# Substitutions at an antibody interface with glutaredoxin

The target was glutaredoxin from Paenibacillaceae.

Target sequence: MAVPQKVILWGRNGCSFCDNVKSVLAAHDYPYEWIDVEGKDVLRDVLEVKYGSRLIPVVEIGGEGKFEALLHTELDRLESFLKAE

Starting antibody Fv, numbered sequentially along each chain: VH: EVQLVESGGGLVQPGRSLRLSCAASGFTGNRDDMHWVRQAPGKGLEWVSGIDDDGSFIGYADSVKGRFIISRDNAKNSLHLQMNSLRVEDTALYYCAKEFLVPPPGSSSLSLELKTVWGQGTTVTVSS VL: QSVLTQPPSVSGAPGQRVTISCTGSSSNIGGGNFVHWYQQLPGTAPKLLIYDNSYRPSGVPDRFSGSKSGTSASLAITGLQAEDEADYYCQSFDRSTRTYVFGGGTRLTVL

The predicted pose of the binder on its target:
Amino acid sequence: MAVPQKVILWGRNGCSFCDNVKSVLAAHDYPYEWIDVEGKDVLRDVLEVKYGSRLIPVVEIGGEGKFEALLHTELDRLESFLKAE
Amino acid sequence: EVQLVESGGGLVQPGRSLRLSCAASGFTGNRDDMHWVRQAPGKGLEWVSGIDDDGSFIGYADSVKGRFIISRDNAKNSLHLQMNSLRVEDTALYYCAKEFLVPPPGSSSLSLELKTVWGQGTTVTVSS
Amino acid sequence: QSVLTQPPSVSGAPGQRVTISCTGSSSNIGGGNFVHWYQQLPGTAPKLLIYDNSYRPSGVPDRFSGSKSGTSASLAITGLQAEDEADYYCQSFDRSTRTYVFGGGTRLTVL
């Protein structure tokens, strides 16, 4: 019995790459939490501390205290992850 | 197609001010980070200051903190550096640099690559 | 003076392999921050050569490669060519100062 994976999308409005990620999530009817980093340096600092990068979009996937991140070079793995659910 | 052109350099005496500008063409709606990087004659690269796309991060090298002020105007696609209380050691070629994500050529993948674009620089000489 | 330490120079013959080291600390490379590498040909602006430790931008030959381990990073150049003669800089972010930092640069000479 697999534990449901939580998806968190870090991004901002007006980001076309963020919109592309939202479109993929919507195509799979997969719920996600949206974190808007616009104007919030502290939120970009969180990404920097956790993953070494302030660049958005970032997709976090996980649960039970274990999260994996898909950074800008890894976003093509999202659909494989969603299909495994 | 992103191009950066710096201006505003010159010869000035210590203690004076200069304002550098960087005009960007091809500025996209997918925001980016911008930086000033300088290179003294015969020396290596030194990061001076940076600002992210919404201005929420602003950073300065210790050597310029309190004297230099970075700003950007996204409507005009411009980056600026106000350089106050100039010192001889600020003498350098000043580059404007832009760091942004692009899709890999010929790809419909969500994954992105990092691209940087640099201008040709503007020379600042601080001398008595 | 540089936060990231590089050898001042390296050399190799055409066709050879050279490596350039970049040593930082726990507040930058060792803290998980990405390393980027720039090539600066004489009289020109720097050009991104490697990003995020080991990725090549489109248009950079695969004979350039990057790696990171602990507090250090390495740029490897195989099949050395005359046009590779340039200055090479590593770059990262330092969390303790909240600044971007460059290595002191390495002059590559092709003999």

All structures were computer models, and the effects on binding were predicted from them rather than measured.

## CDR-H1 and the other contact loops

The first mutant combined heavy N30Q and L101H. Both original residues lay against target F17, and the leucine also touched target L55 and H72. The binder's predicted grip was greatly loosened. No reliable bound arrangement emerged. A polar histidine may have suited this largely hydrophobic patch poorly, although its effect could not be separated from that of the glutamine.

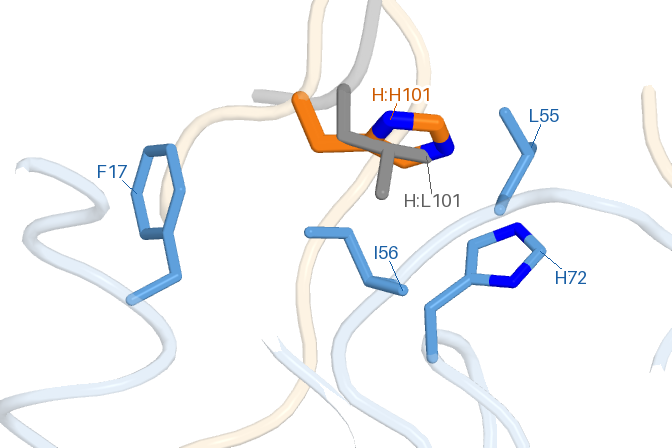
Heavy L101H is shown with target F17, L55, I56 and H72, with the old side chain gray, the new one orange and target residues blue. Only one of the repeated predictions is pictured each time, with dashes for its possible hydrogen bonds; the discussion ignores those that don't recur across predictions.

Heavy N30S, at the same contact with target F17, was paired with light F34N, which replaced a ring resting on target S53 and L71. The computed outcome was a less stable complex. The serine only grazed target R12, the asparagine hydrogen-bonded to the backbone of target G52, and contacts with target V21 and V49 disappeared elsewhere. The new polar bond probably did not repay the lost packing.

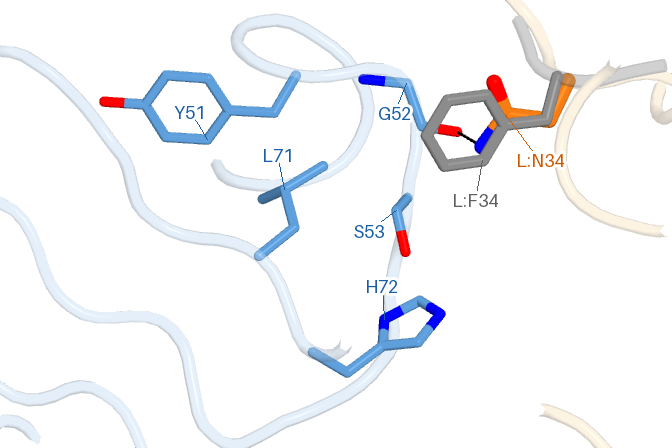
Light F34N is shown with target G52, S53 and L71.

Heavy N30M and F57Y changed residues that touched target F17 and R54, respectively. When they were introduced into the running best, still the starting design, predicted binding weakened. The methionine found no lasting partner, the tyrosine merely brushed target D41 and R54, and heavy D54 lost its packing against target E38. Looser contact at both positions was a plausible cause.

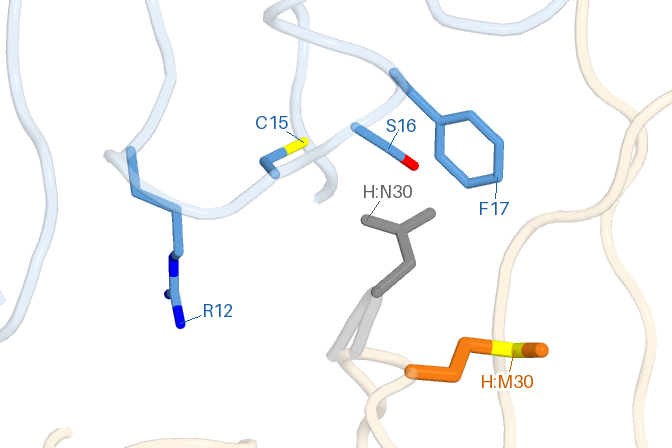
Heavy N30M is shown near target R12, C15, S16 and F17.

## CDR-H3 and the surrounding surface

The next mutant carried heavy D54Y and S111H. The aspartate had touched target E38 and bonded to the backbone of target G39, while the serine had hydrogen-bonded to the target backbone at T73, L75 and D76 and to the D76 side chain. In the model, this looked like a far worse binder than the running best. It could not be placed reliably, perhaps because bulky rings fitted poorly where short side chains had approached the target backbone.

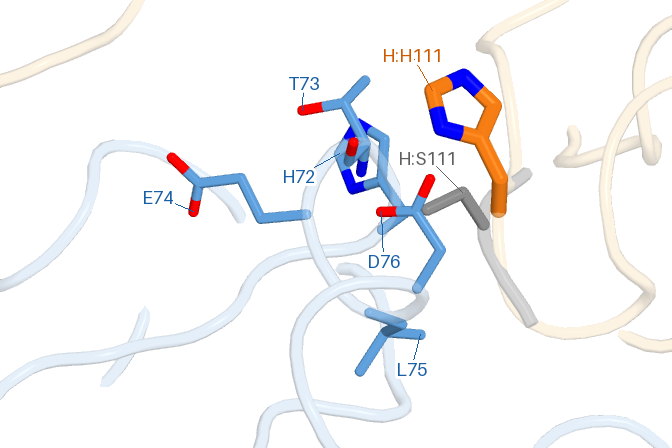
Heavy S111H is shown beside target residues H72 to D76.

Heavy L110G and light Y51A removed a leucine nestled against target N20, V21, V24, L75 and L78 and a framework tyrosine lying on target T73. The expected hold on the target was thereby much reduced. Modelling yielded no dependable complex. Both substitutions stripped away packing surface, and glycine may also have made the loop more mobile.

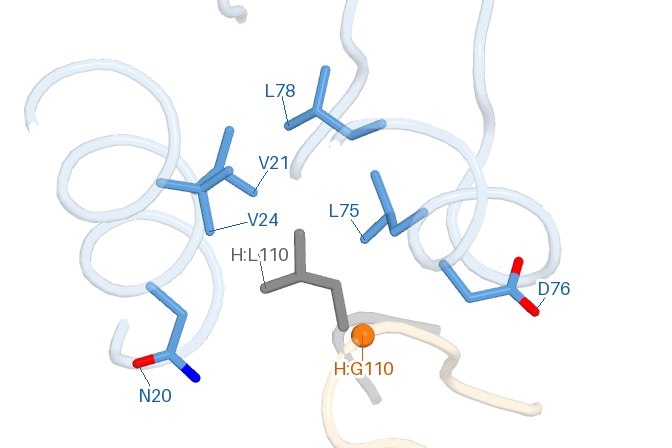
Heavy L110G is shown among target N20, V21, V24, L75 and L78.

Heavy S56T altered a contact with target G39 and D41, and light R95H replaced an arginine bonded to the backbone of target E48 and V49. The pair was predicted to destabilize the complex. The threonine retained only target G39, and the histidine made no persistent contact, probably because it lacked the reach of arginine.

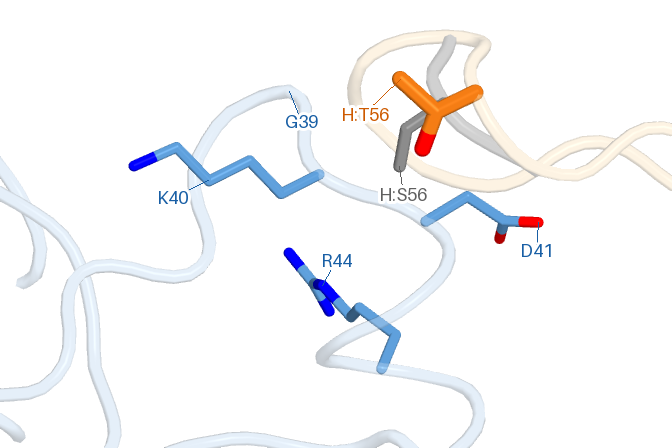
Heavy S56T is shown with target G39, K40, D41 and R44.

Heavy L101I reshaped the side chain touching target F17, L55 and H72, while heavy S109G removed one that skimmed target D76. With both in the running best, modelled binding was weakened. The isoleucine kept target F17 and H72 but lost L55, which heavy R31 now touched, and the glycine remained marginal. Branching closer to the backbone may have spoiled the fit, though added loop flexibility could also have contributed.

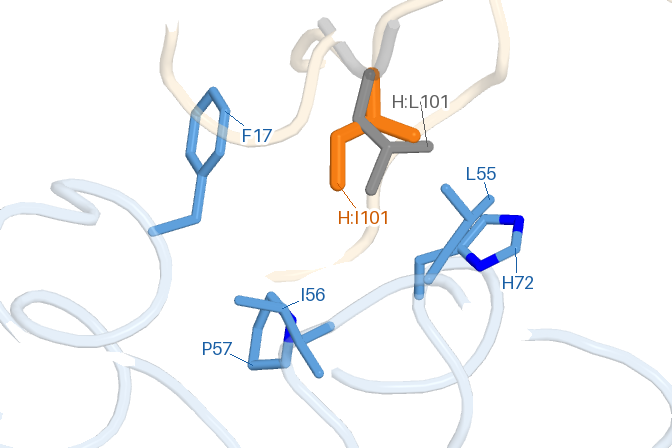
Heavy L101I is shown with target F17, L55 and H72.

Heavy S111N exchanged the serine bonded to target T73, L75 and D76, and light N33D replaced an asparagine hydrogen-bonded to target E48. This mutant was predicted to be a better binder and became the running best. Heavy N111 kept the serine's partners and added packing and a hydrogen bond to the backbone at target E74. Its compact amide, able to donate and accept hydrogen bonds, was the likelier source of the gain, since light D33 brought like charges together at target E48 and heavy L110 lost target V21 and L78. Neither substitution was tested alone.

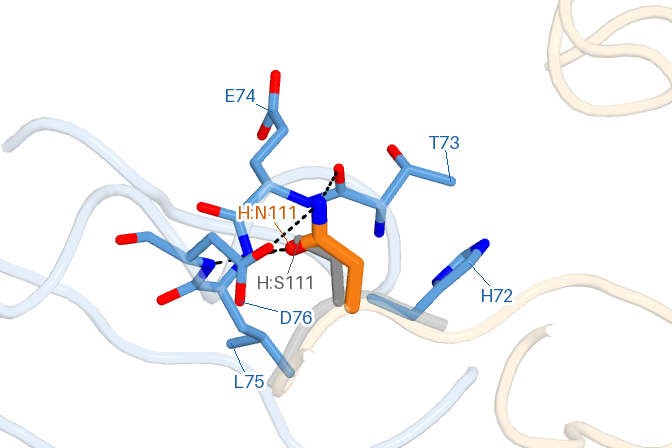
Heavy S111N is shown beside target T73, E74, L75 and D76.

## The CDR1 loops and CDR-H3

The binder was next altered by heavy R31T and light G32I. The arginine had touched target I56 near the similarly charged target R12 and R44, and the glycine had only brushed target Y51 and G52. The computed grip stayed about as it was, and the pair was not kept. The threonine met target R12 and I56, while the isoleucine covered target V49 through G52. These contacts did not explain why the extra packing brought no gain.

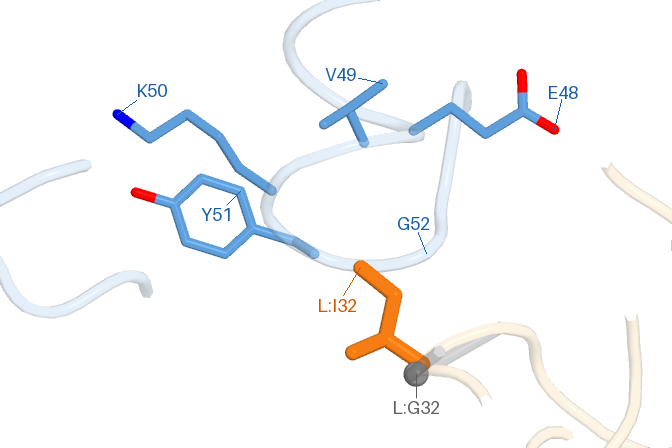
Light G32I is shown alongside target residues E48 to G52.

Heavy L110S and N111W replaced the leucine resting on target N20, V24 and L75 and the asparagine bonded along target T73 to D76. The predicted outcome was a severely destabilized complex, with no trustworthy binding geometry. Serine presumably gave up hydrophobic packing, and tryptophan may have been too large for the amide's site, in keeping with the earlier glycine and histidine mutants.

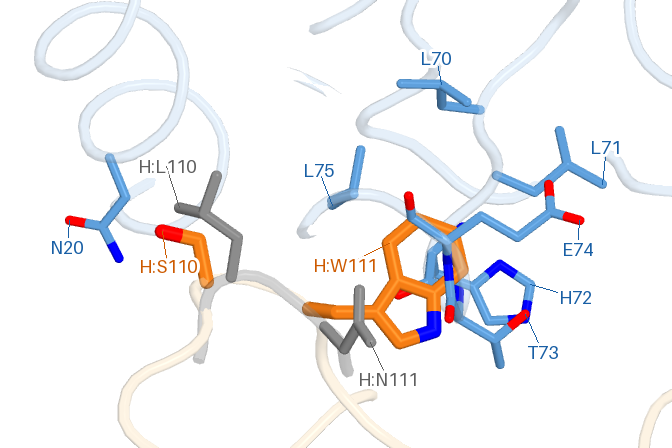
Heavy N111W and L110S are overlaid on the earlier design's pose, near target N20 and L70 to L75.

Heavy N30D and R31V changed an asparagine that by then contacted target C15 and S16, and the arginine lying on target I56 near R12 and R44. When they entered the running best, predicted binding improved, and both were carried forward. The aspartate hydrogen-bonded to target S16 and, through its backbone, to target R12, while the valine settled against target C15 and I56. A more negative loop probably suited this basic patch. Removing the arginine had brought no net gain in the threonine mutant, however, so the aspartate or the valine's packing may also have mattered.

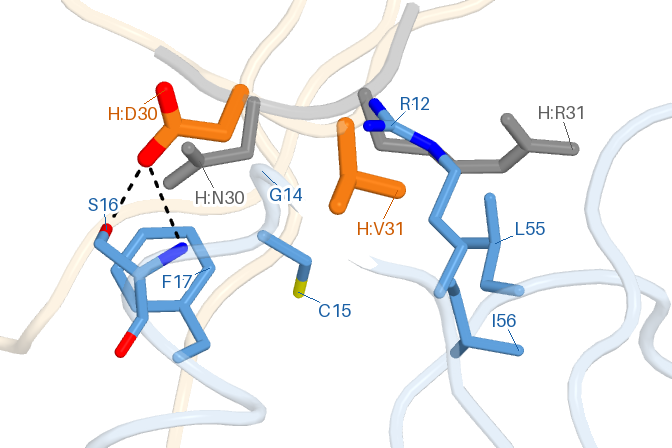
Heavy N30D and R31V are shown with target R12, C15, S16 and I56.

## The target's acidic helix and the CDR3 loops

Heavy F57Y returned, now with light R98K. The phenylalanine had leaned on target R54, and the arginine had formed salt bridges with target D41 and D45 while close to R54. The modelled mutant looked like a better binder than the running best and replaced it. The tyrosine lay against target D41, the lysine preserved the salt bridges, heavy D52 gained a salt bridge to target R44, and light F93 reached target R54. Because heavy F57Y had also appeared in a weaker mutant, the benefit may have come from the lysine or depended on the altered surroundings.

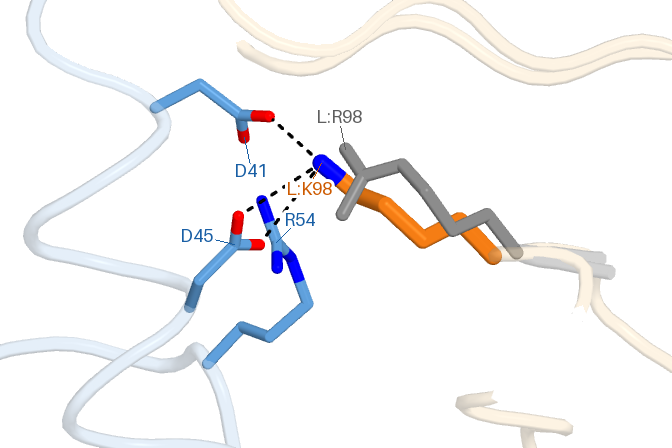
Light R98K is shown with target D41, D45 and R54.

Heavy S56H and P103V replaced the serine against target G39 and D41 and the proline against target F17. The predicted grip was thereby sharply loosened. The valine kept its partner, but the histidine lost target D41, heavy D52 lost its salt bridge, and heavy S109 and L110 lost their hydrogen bonds to target D76. New contacts with target N20 and V21 apparently did not compensate. Histidine, like threonine earlier, may have crowded the serine's site, and the proline may have been holding CDR-H3 in shape.

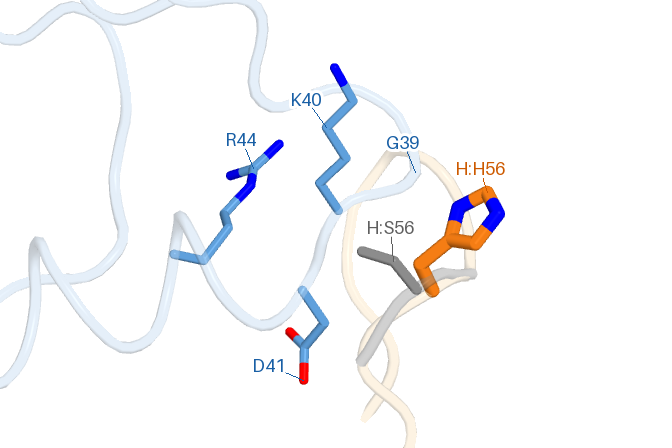
Heavy S56H is shown with target G39, K40, D41 and R44.

Heavy L112P changed a leucine that touched target F17 and H72 and shared a backbone hydrogen bond with the latter. It came with light R95K, at an arginine now salt-bridged to target E48. Together they were computed to destabilize the complex. The lysine kept the salt bridge and the proline kept the packing, but the backbone bond to target H72 vanished and nearby contacts thinned. Proline's lack of an amide hydrogen offered a likely explanation.

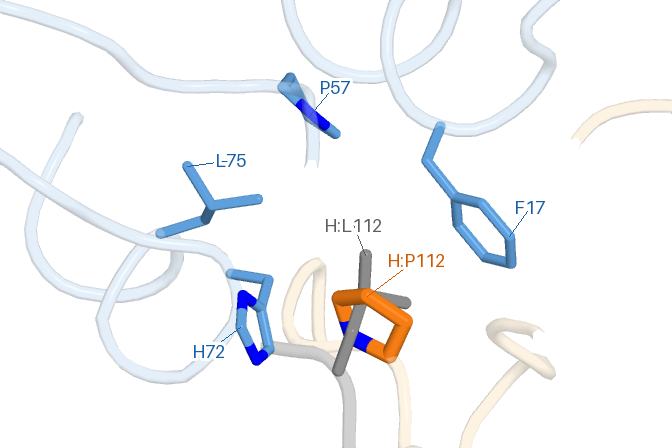
Heavy L112P is shown with target F17, P57, H72 and L75.

Heavy L110Y enlarged the residue against target N20, V24 and L75, and light D33K reversed the charge beside target E48. When these were introduced into the running best, expected binding was greatly weakened. The lysine formed a salt bridge with target E48, but the tyrosine lost target N20, and light F34 and R95 lost hydrogen bonds to the target backbone. The ring may have been too bulky, or the lysine may have disturbed its neighbours.

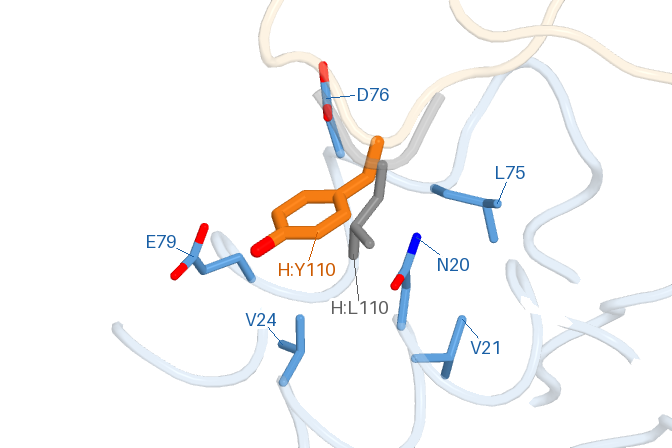
Heavy L110Y is shown among target N20, V24, L75 and D76.

## The interface as a whole

The best design carried heavy N30D, R31V, F57Y and S111N with light N33D and R98K, and was predicted to bind far better than the starting design.

Final sequence: VH: EVQLVESGGGLVQPGRSLRLSCAASGFTGDVDDMHWVRQAPGKGLEWVSGIDDDGSYIGYADSVKGRFIISRDNAKNSLHLQMNSLRVEDTALYYCAKEFLVPPPGSSSLNLELKTVWGQGTTVTVSS VL: QSVLTQPPSVSGAPGQRVTISCTGSSSNIGGGDFVHWYQQLPGTAPKLLIYDNSYRPSGVPDRFSGSKSGTSASLAITGLQAEDEADYYCQSFDRSTKTYVFGGGTRLTVL

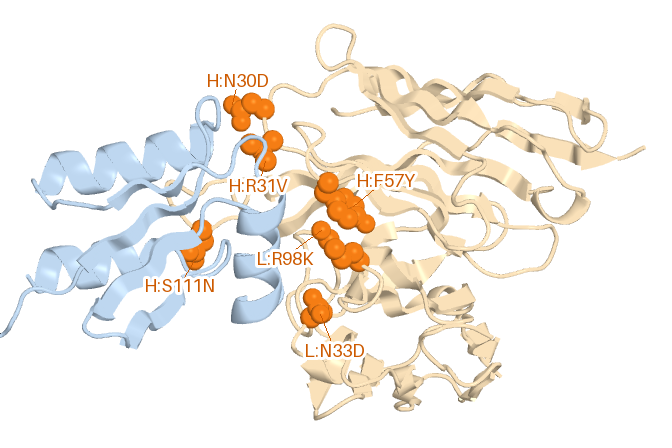
The final complex is shown with the target pale blue, the binder pale orange and side chains that differ from the start as orange spheres.

Because substitutions came in pairs, preferences at single positions remained inferences. The predictions favored an interface built around CDR-H3, with leucines at heavy 101 and 112 against target F17 and H72, proline at heavy 103, leucine at heavy 110 against target V24 and L75, and asparagine at heavy 111 along the target backbone from T73 to D76.

Around this core, they favored aspartate and valine at heavy 30 and 31, a small serine at heavy 56, and tyrosine at heavy 57 together with lysine at light 98, which faced target D41 and D45. Phenylalanine at light 34 and arginine at light 95 were best retained. They disfavored shrinking, enlarging or reshaping the CDR-H3 leucines, placing rings at heavy 111, and giving up hydrogen bonds to the target backbone, even in exchange for a new salt bridge.